Researcher: The target is a four-helix bundle copper-binding protein from Verrucomicrobiota.
Target sequence: MWPPKFSDCIEACNTARRRCERLVTTALAQPDVNVVAATIAIARDCSRIATLTTQLLERGSKYAYPLCDLCAHACEELAKACDKHADIEAFSRCGEACRKCAQECGKLAKMKKPAKR
Starting binder: MSERERRAEELRRRLEELIEEMPPESVKRNLRRIIDHLDPEDLQILADALSGMVRRRRINRGLEELSLRIARESDDPEVRRRARRRYERLRRQ

Folding the sequences together gives this model.
């Protein structure tokens, strides 16, 4: 059983990961895949980071908190990339999920940041 | 040293190089603190994702440098203004 804020972050990361999978499938079906190839690459990297983040959170690892910082940055990058193709529904929905994921990861990263040195 | 230990050490070495290119400094510090505590499977996932992120940042830096050159050297005032805005946006990434 997780603390309440872990649950929200895990749910946001899992939603983002599922939307990344849908984005990749949709992007590969576009008439010119080259136009969206960069966004596919960003989505796969973001999905990898979100997966690792949820695994560490589910294990209760204290190392999830530093990883949340990276996850927020990766999700922000994908959300910006999705905006370039917001006319495609799967990209718009992925961008929305990524912004939520970045918000939730950012909350956790702030709770356990190391003291300034 | 076992094959698993050798692979983890190789991945940590690769990750240290990748982490040096990641802004902001808080992300660098956080990642350095965790790579000694992740198993090879987790290290591989992290290395693959960071490789992609670093490559894209390198491309953006190249575009940033080109944008600054255009902002200084173009004969067209509108082109100079657009290039300067792009330069400032890319600098913040």
């Amino acid at each position: 059983m997780w603390p309440p804020k872990f649950s929200d972050c895990i749910e946001a990361c899992n939603t983002a990961r599922r939307r990344c999978e849908r984005l990749v499938t949709t992007a590969l079906a576009q008439p010119d895949v080259n136009v969206v190839a960069a966004t596919i690459a960003i989505a796969r990297d973001c999905s990898r980071i979100a997966t690792l983040t949820t695994q560490l959170l589910e294990r209760g690892s204290k190392y999830a908190y530093p990883l949340c910082d990276l996850c927020a940055h990766a999700c922000e990058e994908l959300a910006k990339a999705c905006d370039k193709h917001a006319d495609i529904e799967a990209f718009s929905r992925c961008g929305e999920a990524c912004r939520k994921c970045a918000q939730e990861c950012g909350k956790l990263a702030k709770m356990k940041k190391p003291a300034k040195r | 040293m076992s094959e698993r230990e050798r692979r983890a050490e190789e991945l940590r070495r690769r990750l240290e190089e990748l982490i040096e290119e990641m802004p902001p400094e808080s992300v660098k510090r956080n990642l350095r603190r965790i790579i000694d505590h992740l198993d090879p499977e987790d290290l591989q996932i992290l290395a693959d994702a960071l490789s992609g992120m670093v490559r894209r940042r390198r491309i953006n830096r190249g575009l940033e440098e080109l944008s600054l050159r255009i902002a200084r050297e173009s004969d067209d005032p509108e082109v100079r203004r657009r290039a300067r805005r792009r330069y400032e946006r890319l600098r913040r990434q």
Every structure and every binding effect discussed here is computed, not measured. The starting binder is the current lead. What does the mutant V27A + L46M do, with position 27 on the binder's helix 2 and position 46 on its helix 3?

Modeller: It is less likely to bind, by the model, so the starting design stays the lead. Binder Val27 packs against target His73, while Ala27 only grazes target Asp69. Binder Met46 keeps light contact with target Leu52 and Leu70 but loses Leu46's touch on target Leu67. Hydrogen bonds from binder Ser26 and Asn30 to target Asp69 also disappear. Alanine is probably too small to fill the space beside His73, though the two mutations are not separated.

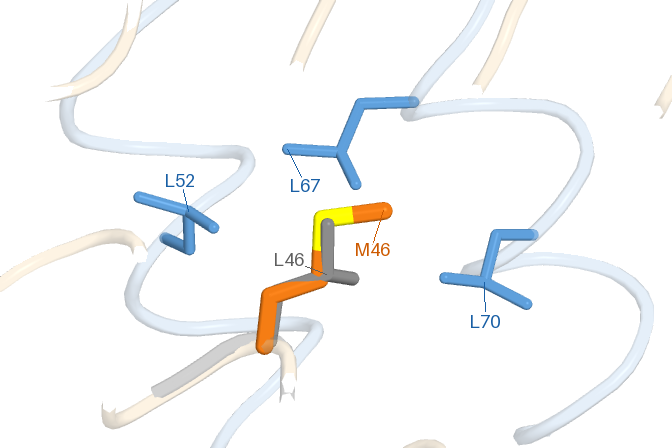
L46M near target Leu52, Leu67 and Leu70, with the old side chain in gray, the new one in orange and the target in blue. These views use one predicted model apiece and draw its polar contacts as dashes; only those that persist from model to model count as bonds in the text.

Researcher: Position 27 again, now made larger: V27F + H37N, both on helix 2. What is the prediction?

Modeller: A predicted gain, and this mutant becomes the current lead. Binder Phe27 reaches target Asp69, Leu70 and His73, where Val27 packed only on His73. At position 37, histidine and asparagine both pack on target Tyr63 and hydrogen-bond to it, so that contact looks preserved. A plausible reason for the gain is the larger nonpolar surface of phenylalanine, but the pair was scored together.

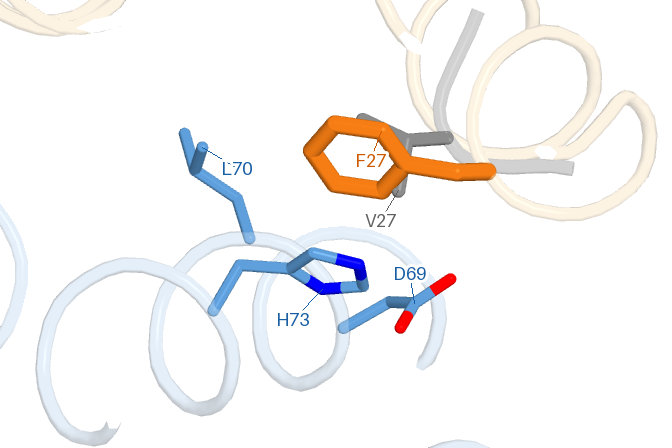
V27F beside target Asp69, Leu70 and His73.

Researcher: Next is S26A + D48N, one mutation on helix 2 and one on helix 3. Does the lead tolerate them?

Modeller: No, the predicted loss is large, and the lead is unchanged. Binder Asp48 forms a salt bridge with target Arg48; Asn48 is left with only slight contact to target Asp45 and Arg48. Binder Ser26 touches target Asp69 lightly, and Ala26 has no lasting contact. Asparagine carries no charge to pair with the arginine, which may account for part of the drop. How much S26A adds is unknown.

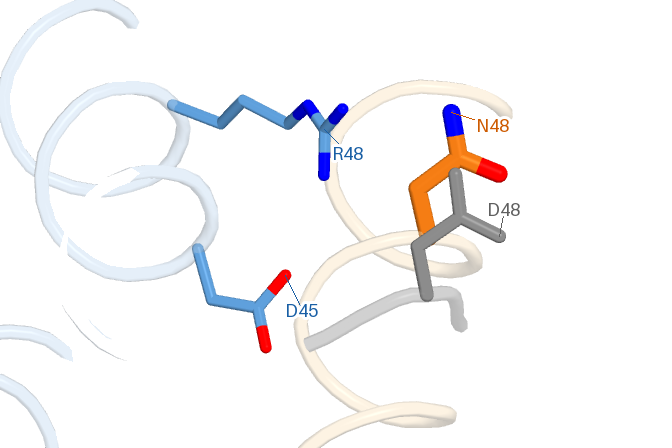
D48N near target Asp45 and Arg48.

Researcher: What about two helix 3 mutations, S51E + I59A?

Modeller: This mutant is far inferior by the score, so it is not carried forward. Neither position contacts the target before or after the change. Elsewhere, binder Asp48 trades its salt bridge with target Arg48 for simple packing, and Met53 loses target Ala74, yet Arg56 gains a salt bridge with target Asp45. These mixed shifts do not explain so large a drop. Harm to the binder's own packing is possible, but the contacts cannot show it.

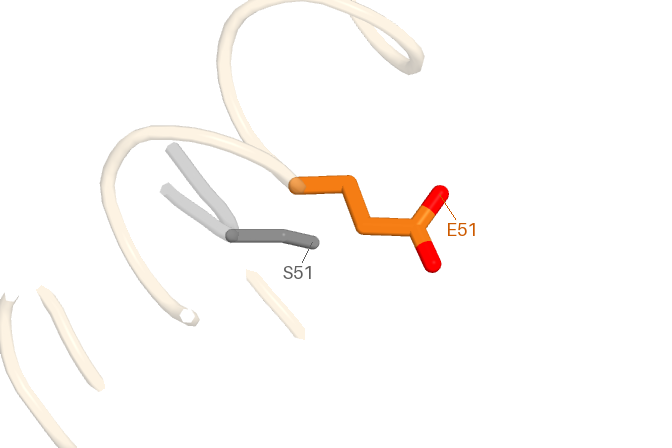
S51E, with no target residue close enough to be drawn.

Researcher: Now P24G + R33L, the first in the loop before helix 2 and the second on that helix. Which way does it go?

Modeller: The predicted effect is positive, and both mutations enter the current lead. Binder Pro24 gives up a faint contact with target His73. Arg33 packs on target Pro66, while Leu33 sits lightly against target Tyr63. Binder Met53 also picks up packing on His73. A nonpolar leucine may suit this surface better than a charged arginine, but the direct contacts get lighter, so that is a weak inference.

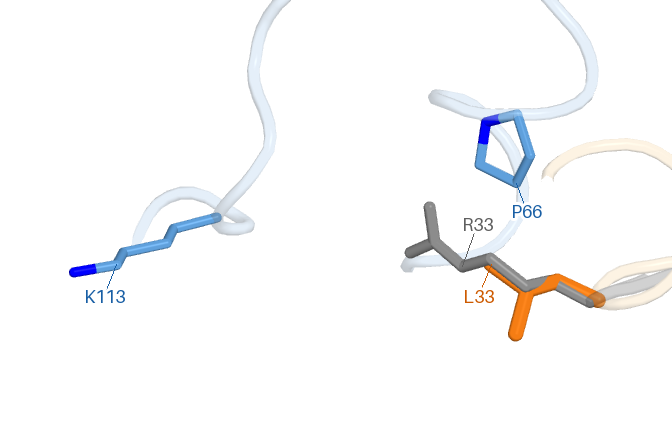
R33L near target Pro66 and Lys113.

Researcher: Staying on helix 2, what happens with R29K + L31A?

Modeller: It is expected to hurt badly, and the lead stands. Binder Leu31 packs on target Leu70; Ala31 has no steady contact with the target at all. Position 29 is without one in either version, and lysine keeps arginine's positive charge. Binder Phe27 also loses its packing on target Asp69. The likeliest reason is the nonpolar bulk missing at position 31, although R29K was not tested alone.

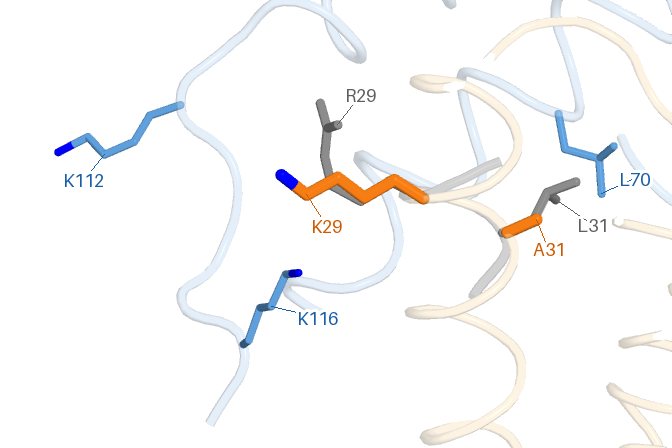
L31A and R29K near target Leu70, Lys112 and Lys116.

Researcher: Suppose the phenylalanine goes back to valine while helix 3 gains a charge: F27V + I45E?

Modeller: By the model, this mutant is much less likely to bind, and the lead is kept. Binder Val27 merely brushes target Asp69, losing Phe27's packing on target Leu70 and His73. Binder Ile45 packs on target Arg48 and Ile49, while Glu45 forms a salt bridge with Arg48 and gives up Ile49. One new ion pair apparently does not make up for the nonpolar contact lost across the two positions.

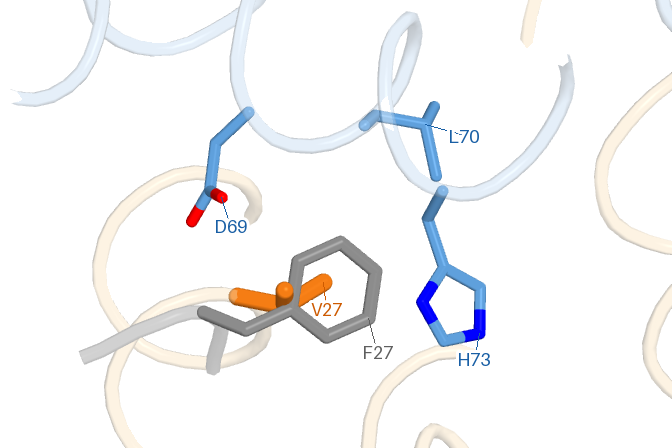
F27V near target Asp69, Leu70 and His73.

Researcher: And L33V + R56E, which shortens a side chain on helix 2 and reverses a charge on helix 3?

Modeller: A large predicted loss; nothing is carried forward. In the lead, binder Arg56 packs on target Ile42 and Glu77 and forms a salt bridge with Glu77, while Leu33 lightly touches target Tyr63. For the mutant, the model does not settle on a reliable placement, so its new contacts cannot be read. A glutamate facing target Glu77 would put like charges together, a reasonable suspect, but L33V could contribute.

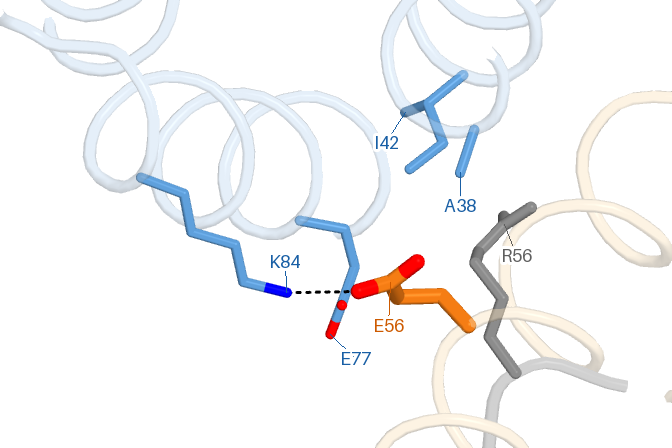
R56E near target Ala38, Ile42, Glu77 and Lys84.

Researcher: Try a milder change at 45, with a charge further along helix 3: I45V + L63K.

Modeller: The score is essentially level, so the lead does not change. Binder Val45 packs on target Arg48 and Ile49 just as Ile45 does, and position 63 touches nothing on the target in either form. Valine is slightly smaller but still nonpolar, which probably explains why the contact survives.

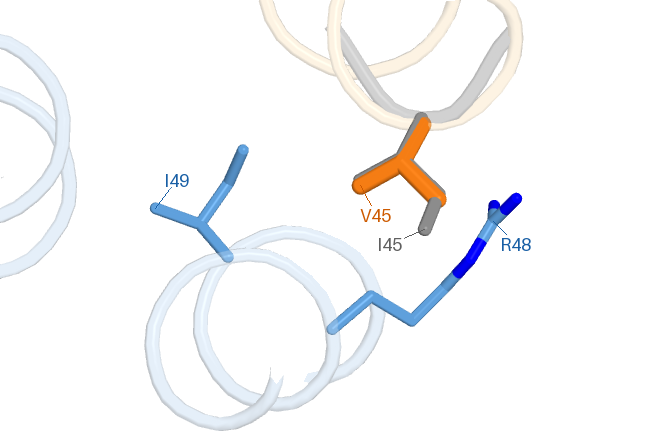
I45V against target Arg48 and Ile49.

Researcher: Does I45V behave the same way when paired with F27L?

Modeller: Yes, there is practically no predicted difference, and the lead remains. Binder Leu27 still packs on target Asp69, Leu70 and His73, as Phe27 does. Val45 keeps target Arg48 but exchanges Ile49 for Leu52. Binder Asp48 loses its salt bridge with Arg48, while Arg56 gains one with target Asp45. Leucine seems to offer enough nonpolar bulk at 27 without an aromatic ring.

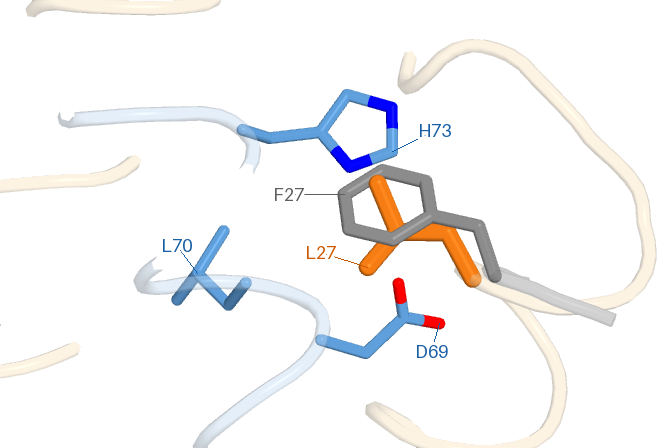
F27L beside target Asp69, Leu70 and His73.

Researcher: Then F27V + R92K, with the second mutation on helix 4?

Modeller: This one is inferior by the score and is set aside. Binder Val27 holds on to target His73 but loses Asp69 and Leu70. Lys92 only skims target Lys80, where Arg92 has no steady contact. Binder Asp48's salt bridge with target Arg48 is lost too. Valine's smaller side chain is the probable weak point, since R92K changes little at the interface.

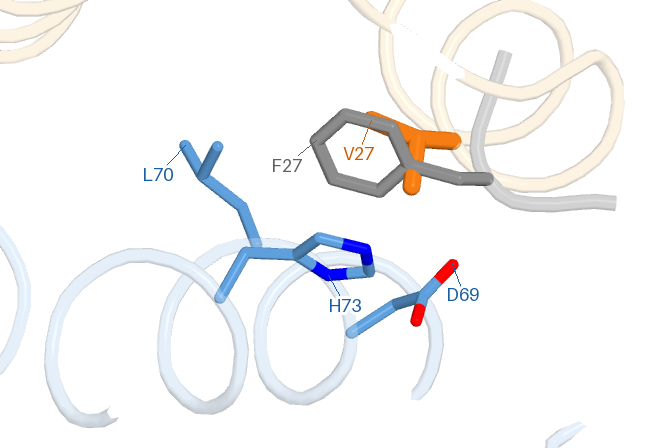
F27V near target Asp69, Leu70 and His73.

Researcher: I45V once more, now with Q93E at the binder's tail?

Modeller: The prediction is a near tie, and the lead stays as it is. Binder Val45 again keeps the packing on target Arg48 and Ile49. Gln93 has only a glancing contact with target Lys80, and Glu93 has none that lasts. The shared nonpolar character of isoleucine and valine fits the flat result.

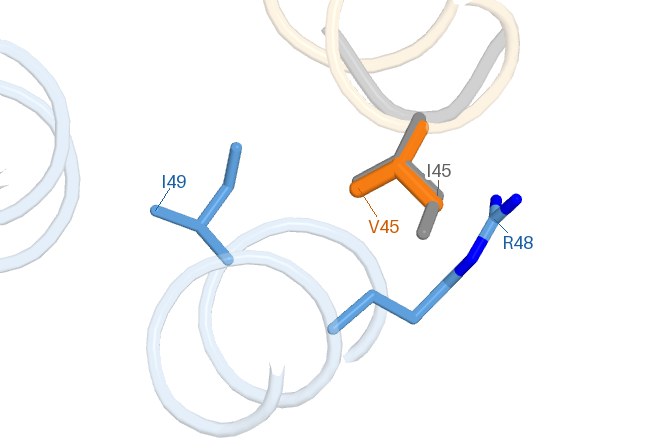
I45V against target Arg48 and Ile49.

Researcher: Two more on helix 3, L50I + E64R. What does the model say?

Modeller: It is expected to help, and this mutant becomes the current lead. The contacts do not say why: binder Ile50 touches target Leu70 as lightly as Leu50 does, and position 64 has no steady target contact with either side chain. The gain belongs to the pair, without a clear cause.

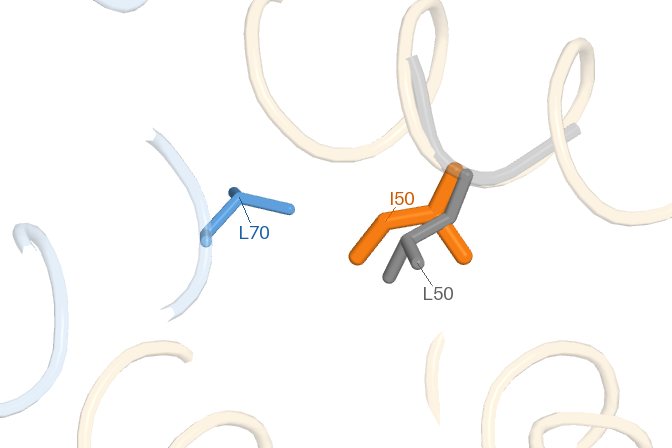
L50I near target Leu70.

Researcher: What if both helix 2 mutations from the earlier gain are reversed, F27V + N37H?

Modeller: The predicted effect is negative, so the lead keeps Phe27 and Asn37. Binder Val27 retains target His73 but drops Asp69 and Leu70. His37 packs on and hydrogen-bonds to target Tyr63, exactly as Asn37 does. Ser26 even regains a hydrogen bond to Asp69. The smaller nonpolar surface at 27 is again the likelier reason.

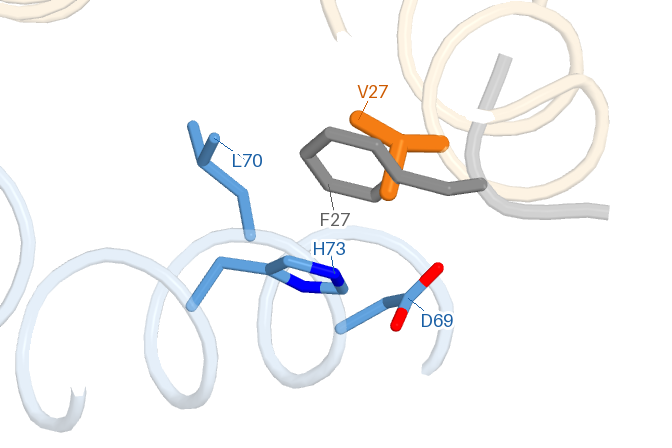
F27V near target Asp69, Leu70 and His73.

Researcher: Now two bigger side chains, L31W on helix 2 + A49R on helix 3?

Modeller: A severe predicted loss, and the lead is untouched. Binder Trp31 has no steady target contact, whereas Leu31 packs on target Leu70. Arg49 actually gains: it keeps target Asp45 and Ile49, adds Arg48 and forms a salt bridge with Asp45. Phe27, however, loses His73, and Asp48 loses its salt bridge with Arg48. Tryptophan may simply be too large for the place leucine fills.

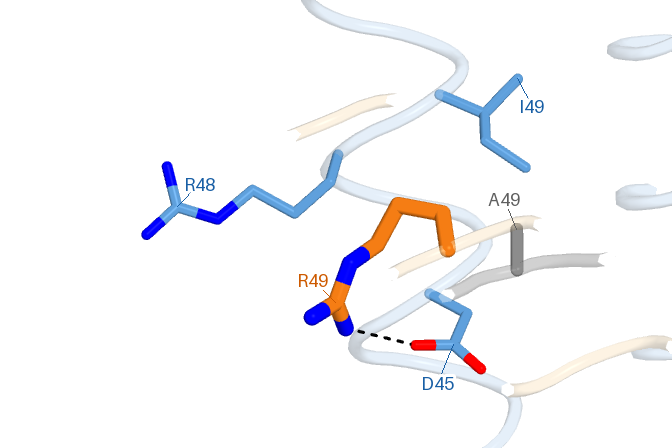
A49R near target Asp45, Arg48 and Ile49.

Researcher: How does D48S + M53K fare, both on helix 3?

Modeller: It is less likely to bind, by the model, and is not adopted. Binder Ser48 replaces Asp48's salt bridge to target Arg48 with a hydrogen bond to target Asp45. Lys53 forms a salt bridge with target Glu77 but abandons Met53's packing on target Leu70, His73 and Ala74. The new polar contacts probably do not repay the lost nonpolar packing and charge pair.

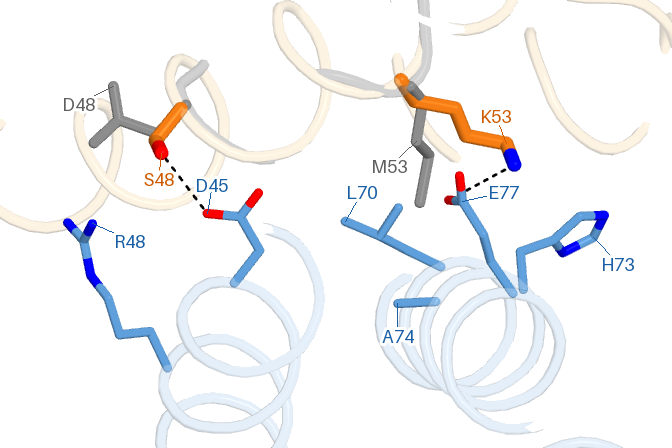
M53K and D48S near target Asp45, Arg48, Leu70, His73, Ala74 and Glu77.

Researcher: And I34F + A49N, on helices 2 and 3?

Modeller: The model expects this to hurt a great deal, so the lead holds. Binder Ile34 packs on target Pro66 and Leu67, and Ala49 on target Asp45 and Ile49. The mutant has no dependable predicted placement, so its contacts say nothing more. Added size at both positions may crowd the interface, but the two cannot be told apart.

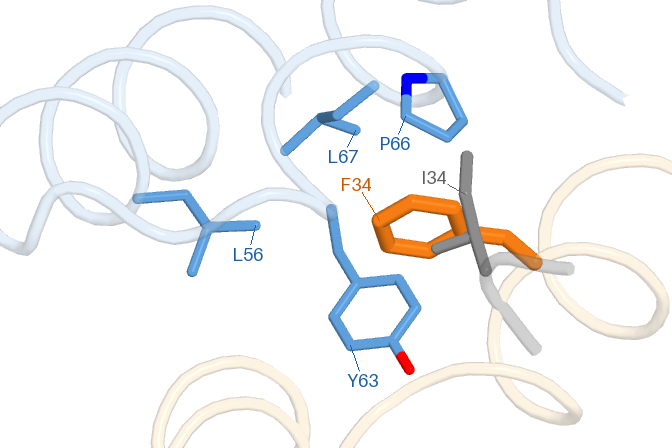
I34F near target Leu56, Tyr63, Pro66 and Leu67.

Researcher: Which design ends up best?

Modeller: The one carrying P24G, V27F, R33L, H37N, L50I and E64R, with a predicted improvement over the starting binder that is large.
Best design: MSERERRAEELRRRLEELIEEMPGESFKRNLRLIIDNLDPEDLQILADAISGMVRRRRINRGLRELSLRIARESDDPEVRRRARRRYERLRRQ

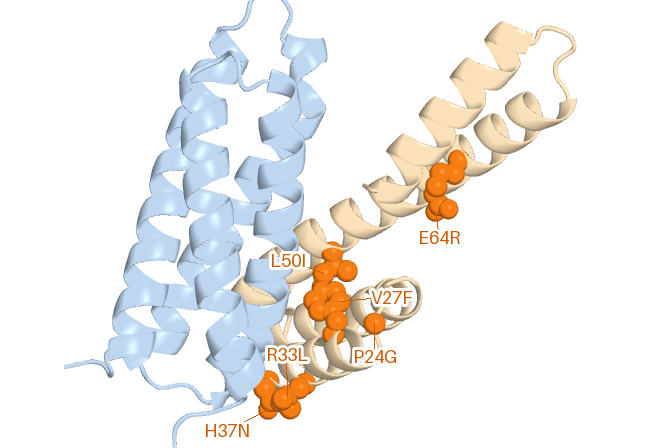
The whole complex, with the target in pale blue, the binder in pale orange and the side chains that differ from the start as orange spheres.

Researcher: So what does this target want from a binder?

Modeller: The predictions favor a nonpolar helix 2 face. Position 27 needs reach: phenylalanine or leucine over target Leu70 and His73, while every mutant with valine or alanine there scores worse. Leucine suits position 31, where both alanine and tryptophan lose target Leu70. Isoleucine at 34 covers target Pro66 and Leu67, and asparagine or histidine at 37 can hold target Tyr63.

On helix 3, position 45 accepts isoleucine or valine, while glutamate appears in a much poorer mutant. Aspartate at 48 can pair with target Arg48, methionine at 53 covers target Leu70, His73 and Ala74, and arginine at 56 pairs with target Glu77. Small alanine at 49 looks safest. What to avoid, on these predictions, is trimming the nonpolar contacts, swapping them for charge, or reversing the charge opposite Glu77. Most of these mutations were scored in pairs, so the advice for 34, 48, 49, 53 and 56 is more tentative than that for 27.